Designing a minibinder against a bacterial 2Fe-2S cluster assembly ferredoxin

The surface that the binder covers on this bacterial 2Fe-2S cluster assembly ferredoxin is made of short helical stretches rich in aspartate, a little strand, and a loop that carries phenylalanine, valine, arginine and proline. The binder is a 69-residue miniprotein that lays two helices against it.

Target sequence: MPKVTFKSPLAEVSADVPTGTTLLDAAEACGAQVGHSCGGVCGCSTCHIWVRKGLDSLSEQTDAEADRLDMGFDVRPYSRLSCQTELGAEDILVEITEESLTAFMDENPVLRRSLEAEGKWPLKK

Starting binder sequence: NNNMSEEIRKALIRKEIERLETIWYAVQREIERLAKDGSGAAKIRAAELIRIRRELYQELQKLYKELKQ

Predicted structure:
Amino acid sequence: MPKVTFKSPLAEVSADVPTGTTLLDAAEACGAQVGHSCGGVCGCSTCHIWVRKGLDSLSEQTDAEADRLDMGFDVRPYSRLSCQTELGAEDILVEITEESLTAFMDENPVLRRSLEAEGKWPLKK
Amino acid sequence: NNNMSEEIRKALIRKEIERLETIWYAVQREIERLAKDGSGAAKIRAAELIRIRRELYQELQKLYKELKQ
Repeated sequence: MPKVTFKSPLAEVSADVPTGTTLLDAAEACGAQVGHSCGGVCGCSTCHIWVRKGLDSLSEQTDAEADRLDMGFDVRPYSRLSCQTELGAEDILVEITEESLTAFMDENPVLRRSLEAEGKWPLKK
Repeated sequence: NNNMSEEIRKALIRKEIERLETIWYAVQREIERLAKDGSGAAKIRAAELIRIRRELYQELQKLYKELKQ
């Protein structure tokens, strides 16, 4: 099974998942802090991630995904929406965008408040 | 031998990728600036830049694939 690694300033976690699994489902399987305010239905860009390794093995970007990424923050040539991106056969390295991490914290206010109390959130310059 | 010719090919592809990525980041920064402005003129200009970014996306994907060949 391909291995997906998710990196952020706060953590690095991994999952081994079957081909065809979405990157968002893989993130949920390993507890990666990827936002998904629309519930993973391609209605927003809060699941926006950067694929740093293995990009060309992933499912092709659809027009629906591209339309949502058009309005994303800090969109890069290797940007994908994790809810719309399915794994192929290669190991994947994902960097969680600040947009998605912020959305995750807004979606999880108890965790956000805990991290704020520890001085770990918001991220420092 | 074929190894040196291949390295020259890859170096030329990497140079073009770097050029297009430089343009990409400049375009992306301007899209974000225009989003903060929010005026009607800014929205029209942002839409033009988004079209340019989609063209850059297509060209970059071709070059990334060529680099792996």

All structures and binding effects described here come from computation, not from measurement. Each design is made from the best design so far and compared with it, and mutations carry forward only where this is stated.

What does K62→R do on the binder's second helix? It is predicted to be neutral. Neither side chain holds a steady contact with the target, and the positive charge is unchanged.

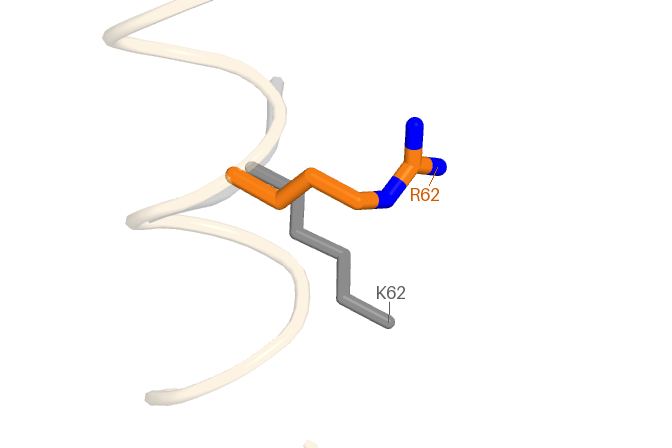
K62→R, with the old side chain gray and the new one orange; target residues, blue in close-ups, are too distant to appear here. Each close-up shows one of several predicted models, with close polar atoms joined by dashes; the text goes by what most predictions agree on, which may be fewer bonds.

How does R51→K fare on the same helix? The prediction is about level. Neither residue engages the target, and although binder K65 loses its salt bridge to target E60, there is no evident cost.

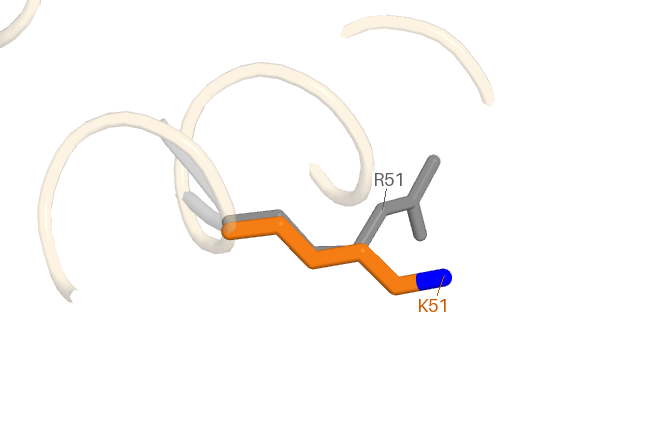
R51→K, with no target residue near enough to draw.

What happens with Q28→H/Y64→F/K68→R? The design is a far poorer predicted binder. Binder Q28, on the first helix, rested on target V75, while Y64 touched target P77 and K68 paired with target D56. The variant cannot be placed reliably on the target, so no single mutation can be blamed.

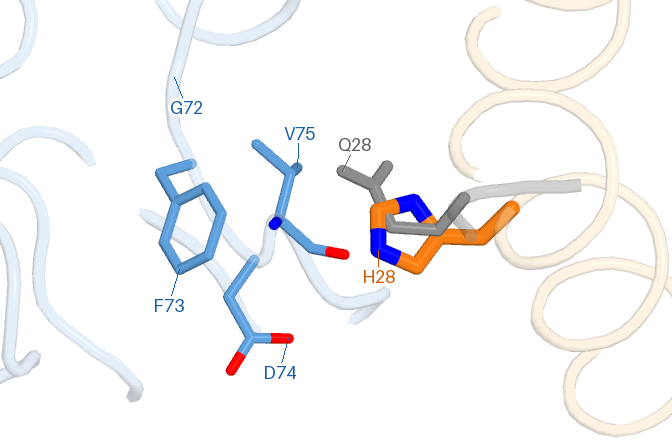
Q28→H beside target G72, F73, D74 and V75.

What is the effect of R53→K? Predicted binding stays about the same. Lysine keeps the hydrogen bond to the backbone of target D70 but gives up the salt bridge and the packing against D70 and V75. New contacts, from binder Q28 to the target's G72 backbone and from binder I50 to target M71, may compensate.

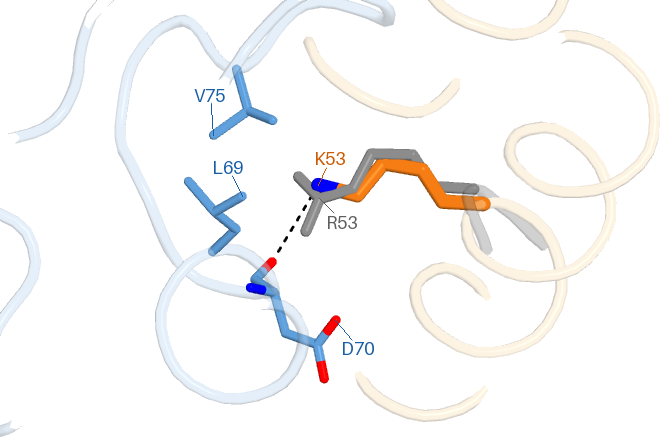
R53→K near target L69, D70 and V75.

Where does W24→L/R53→I/R54→H land? It comes out far behind in the prediction. Binder W24 covered target V75, R76 and P77, and the two arginines between them paired with target D67 and D70. No dependable complex emerges, plausibly because a large ring and two complementary charges disappear together.

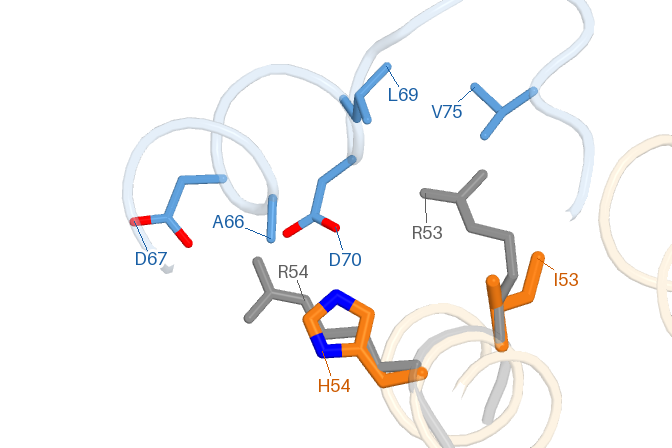
R54→H and R53→I, laid onto the earlier pose, near target A66, D67, D70 and V75.

What about Q28→E/E32→Q/Y57→R? This is a better predicted binder, and all three mutations carry forward. Binder E28 adds hydrogen bonds to the backbone of target D74 and V75, despite the nearby charge of D74. Binder Q32 stays on target F73 and now bonds to the D74 side chain, with no like charge to repel it. Binder R57 hydrogen-bonds to target Q61, where tyrosine only packed. Elsewhere, binder R54 gains a salt bridge to target D63, while a bridge to target D70 and some contacts with P77 lapse. The credit cannot be divided among the three.

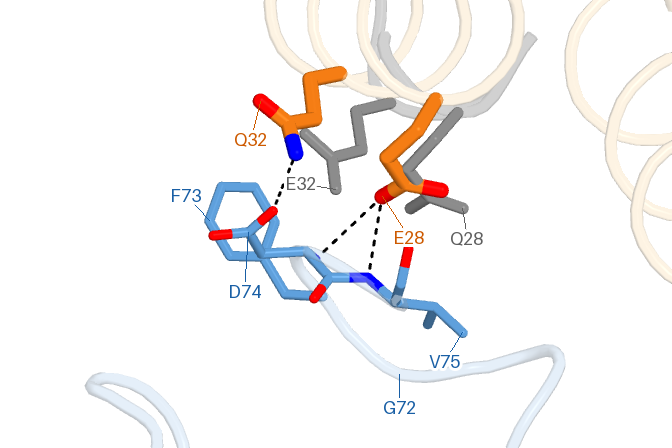
Q28→E and E32→Q beside target G72, F73, D74 and V75.

How does the charge reversal K65→E turn out? It is expected to hurt. The salt bridge to target E60 goes, and binder K68 stops packing against target D56. Since that bridge was lost harmlessly before, the likelier problem is adding negative charge near an acidic surface.

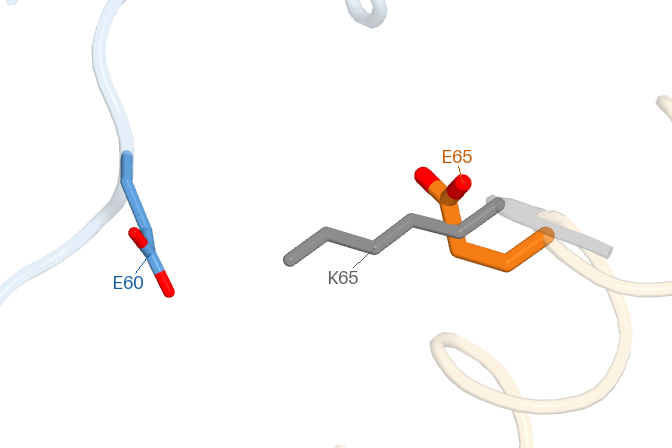
K65→E with target E60.

And A41→E, on the second helix? It makes little difference to predicted binding. Neither residue has a lasting target contact, which may be why this added charge is tolerated, even as binder R57 comes near the like-charged target R80.

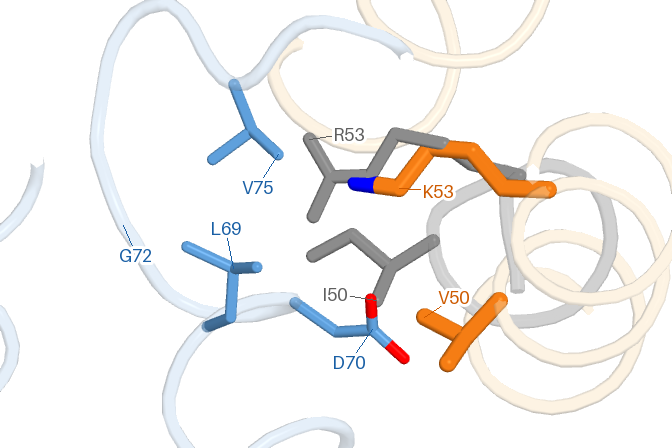
A41→E, with no target residue within drawing range.

What follows from Q32→K? It is computed to be unfavorable. Lysine forms a salt bridge with target D74 but leaves target F73, and binder E28 no longer packs on target V75. Contacts gained along the second helix do not rescue it, suggesting that a close fit on this loop matters more than an extra charge pair.

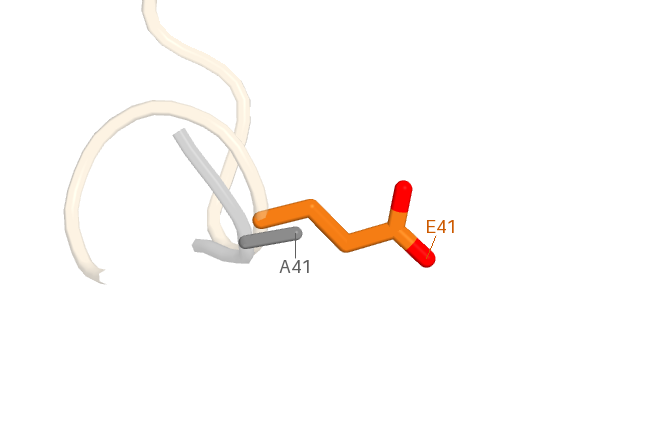
Q32→K next to target F73 and D74.

How does E28→L/Q32→Y/R54→K compare? It is predicted to be strongly deleterious, and no trustworthy binding arrangement is found. Leucine cannot make the hydrogen bonds that glutamate offered the target loop, and lysine may not span target D63, D67 and D70 as arginine did. The bulkier tyrosine could also contribute.

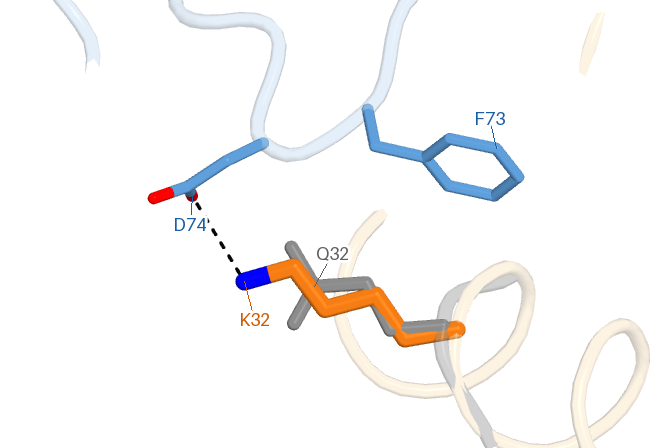
No target residue is named here.



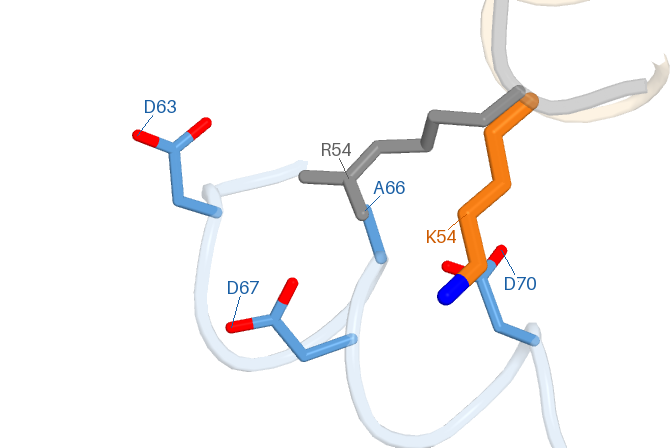
R54→K, laid onto the earlier pose, among target D63, A66, D67 and D70.

What does W24→F do on the first helix? It is expected to help, and it joins the best design so far. Phenylalanine still covers target V75, R76 and P77, though it lacks tryptophan's hydrogen bond to the V75 backbone. Binder R57 and Q61 gain contacts with target P77, and binder Y64 reaches target L55, while the bridge to target D63 is lost. The smaller ring may let the second helix settle closer.

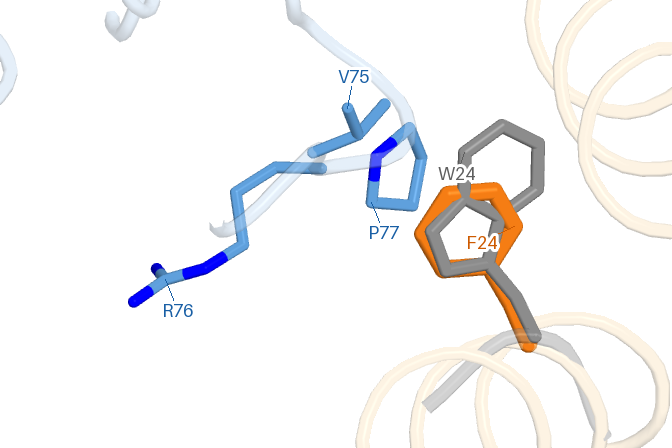
W24→F against target V75, R76 and P77.

What comes of S5→M/A26→P/K43→R? The design comes out ahead in the prediction, and all three mutations are kept. None of these positions steadily touches the target before or after, so the contacts do not explain the gain. Proline usually strains a helix, which makes this a poor basis for a general rule.

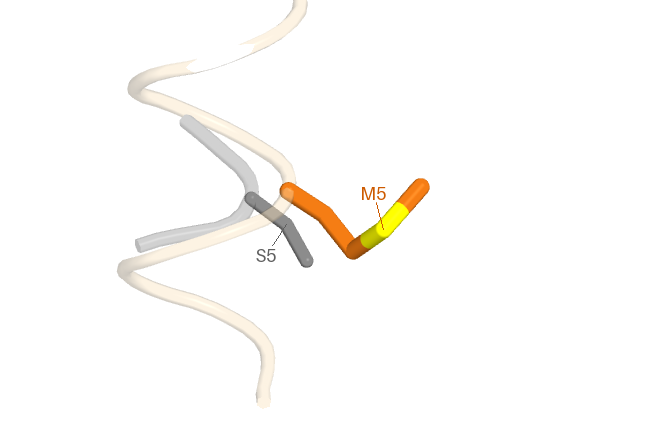
S5→M, with no target residue close enough to show.

How does F24→Q/R54→M/Q58→L perform? It is computed to be highly unfavorable. Glutamine replaces the ring's packing with hydrogen bonds to target D74 and V75, methionine loses the salt bridges to target D67 and D70, and binder position 58 loses an already marginal contact. The binder shifts, bringing its E21 onto target R76 and pulling its Y25 off the loop. The new polar contacts apparently cannot replace the old anchors.

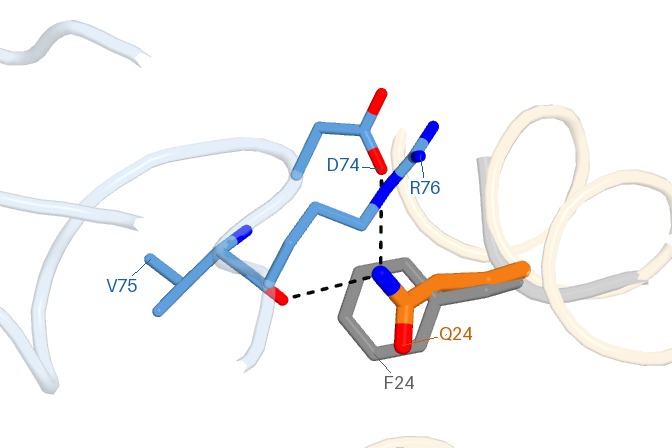
F24→Q near target D74, V75 and R76, with the old binder laid onto the new pose.

What about E7→K/E28→Q/E48→K? The result is a poorer predicted binder. Binder positions 7 and 48 have no steady target contact. Binder Q28 still lies against target D74 and V75 but without the backbone hydrogen bonds, and binder Y25 leaves target R76. Losing those bonds is a plausible cause, though it is not tested alone.

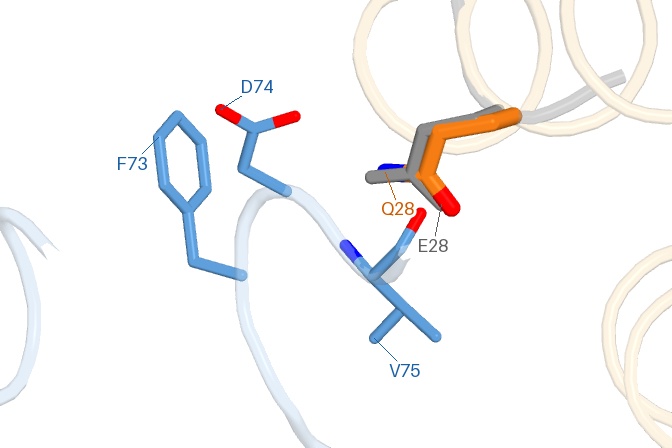
E28→Q beside target F73, D74 and V75.

Where does F24→M leave the design? It falls far behind in the prediction. Methionine touches the same target V75, R76 and P77, but binder Y25 and E28 lose packing on that loop, and a new salt bridge from binder R57 to target D70 does not make up the difference. A flat, rigid ring probably supports its neighbors better than a flexible chain.

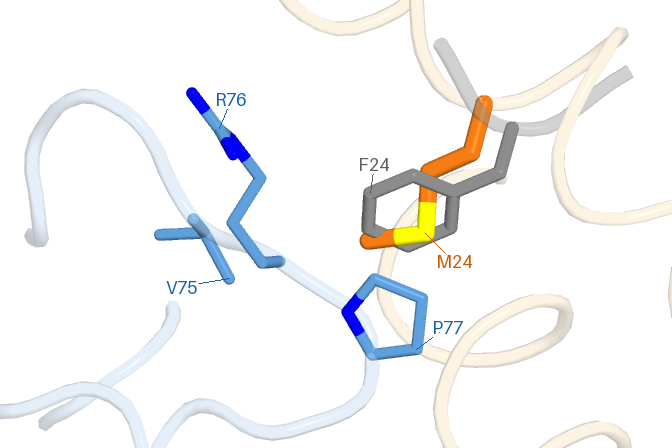
F24→M against target V75, R76 and P77.

What is the result of R54→G/R57→L/K65→W? It is expected to hurt badly. Glycine gives up the salt bridges to target D67 and D70, leucine keeps target P77 but loses the bond to target Q61, and tryptophan only grazes target D56, where lysine had been resting. Removing three positive charges opposite an acidic surface is a likely cause, and glycine may also loosen the helix.

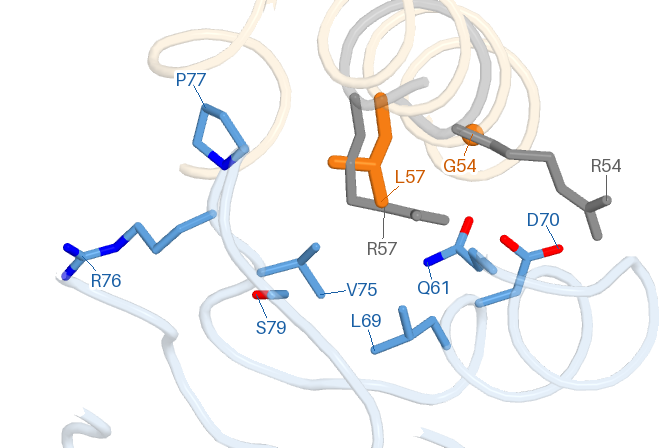
R57→L and R54→G near target Q61, D70 and P77.

How does L12→K/P26→I/E28→Q fare? It is predicted to be deleterious. Binder positions 12 and 26 remain out of steady contact, while Q28 merely brushes target D74 and V75, and binder Y25 again leaves target R76. This repeat supports the inference that glutamate is the better partner for the loop's backbone.

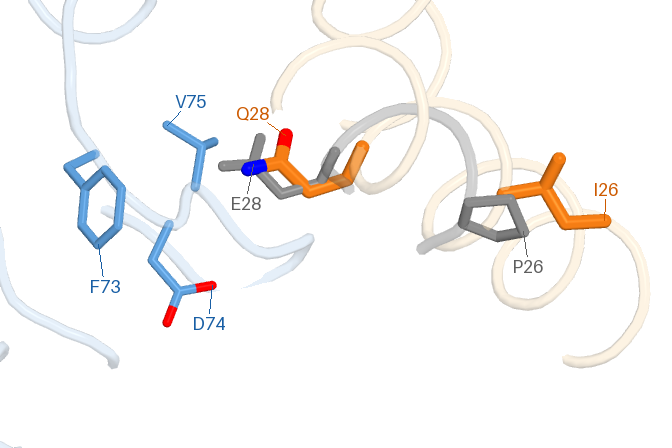
E28→Q and P26→I with target F73, D74 and V75.

What happens with E28→D/Q61→N/K68→E? The combination is computed to be unfavorable. The shorter binder D28 trades its backbone hydrogen bonds for a salt bridge to target R76. Binder N61 keeps the bond to target P77, and binder E68 bonds to the backbone of target G54, L55 and D56 but sits near target E90. Lost reach at 28 or repulsion at 68 could each be responsible.

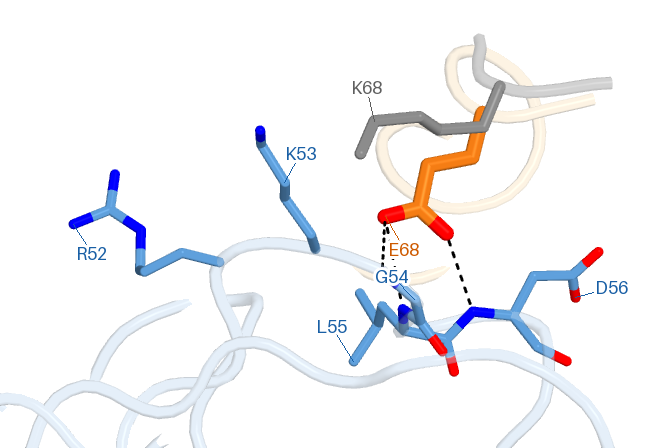
K68→E near target G54, L55 and D56, with the old binder laid onto the new pose.

The best design overall carries S5→M/W24→F/A26→P/Q28→E/E32→Q/K43→R/Y57→R. It is a far better predicted binder than the start, and its interface is modelled with confidence.

Final binder sequence: NNNMMEEIRKALIRKEIERLETIFYPVEREIQRLAKDGSGAARIRAAELIRIRRELRQELQKLYKELKQ

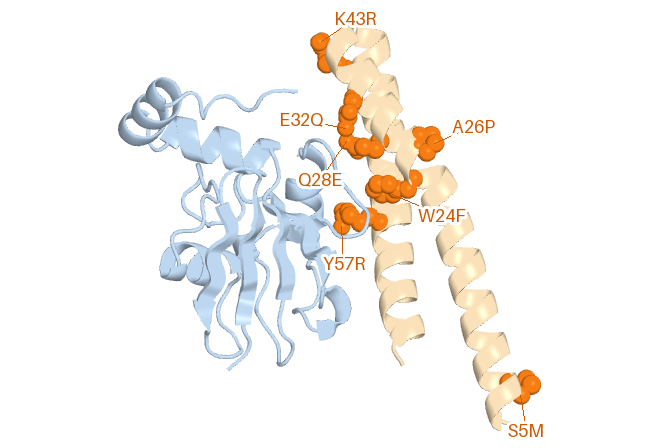
The final complex, with the target pale blue, the binder pale orange and the side chains that differ from the start as orange spheres.

On the binder's first helix, the predictions favor a close fit to the target loop from F73 to P77. That means an aromatic ring at 24, preferably phenylalanine, with Y25 packed beside it, a glutamate at 28 that reaches the loop's backbone, and a neutral glutamine at 32 that meets target F73 and D74.

On the second helix, they favor arginine at 54 facing target D67 and D70, and arginine at 57 reaching target Q61 and P77, although both preferences rest on combined mutations. Binder L60, Q61 and Y64 complete the surround of target P77, and position 53 accepts lysine as a single change. The predictions argue against flexible or polar replacements at 24, lysine at 32, glutamate at 65, and stripping positive charge from the face that meets the target's aspartates.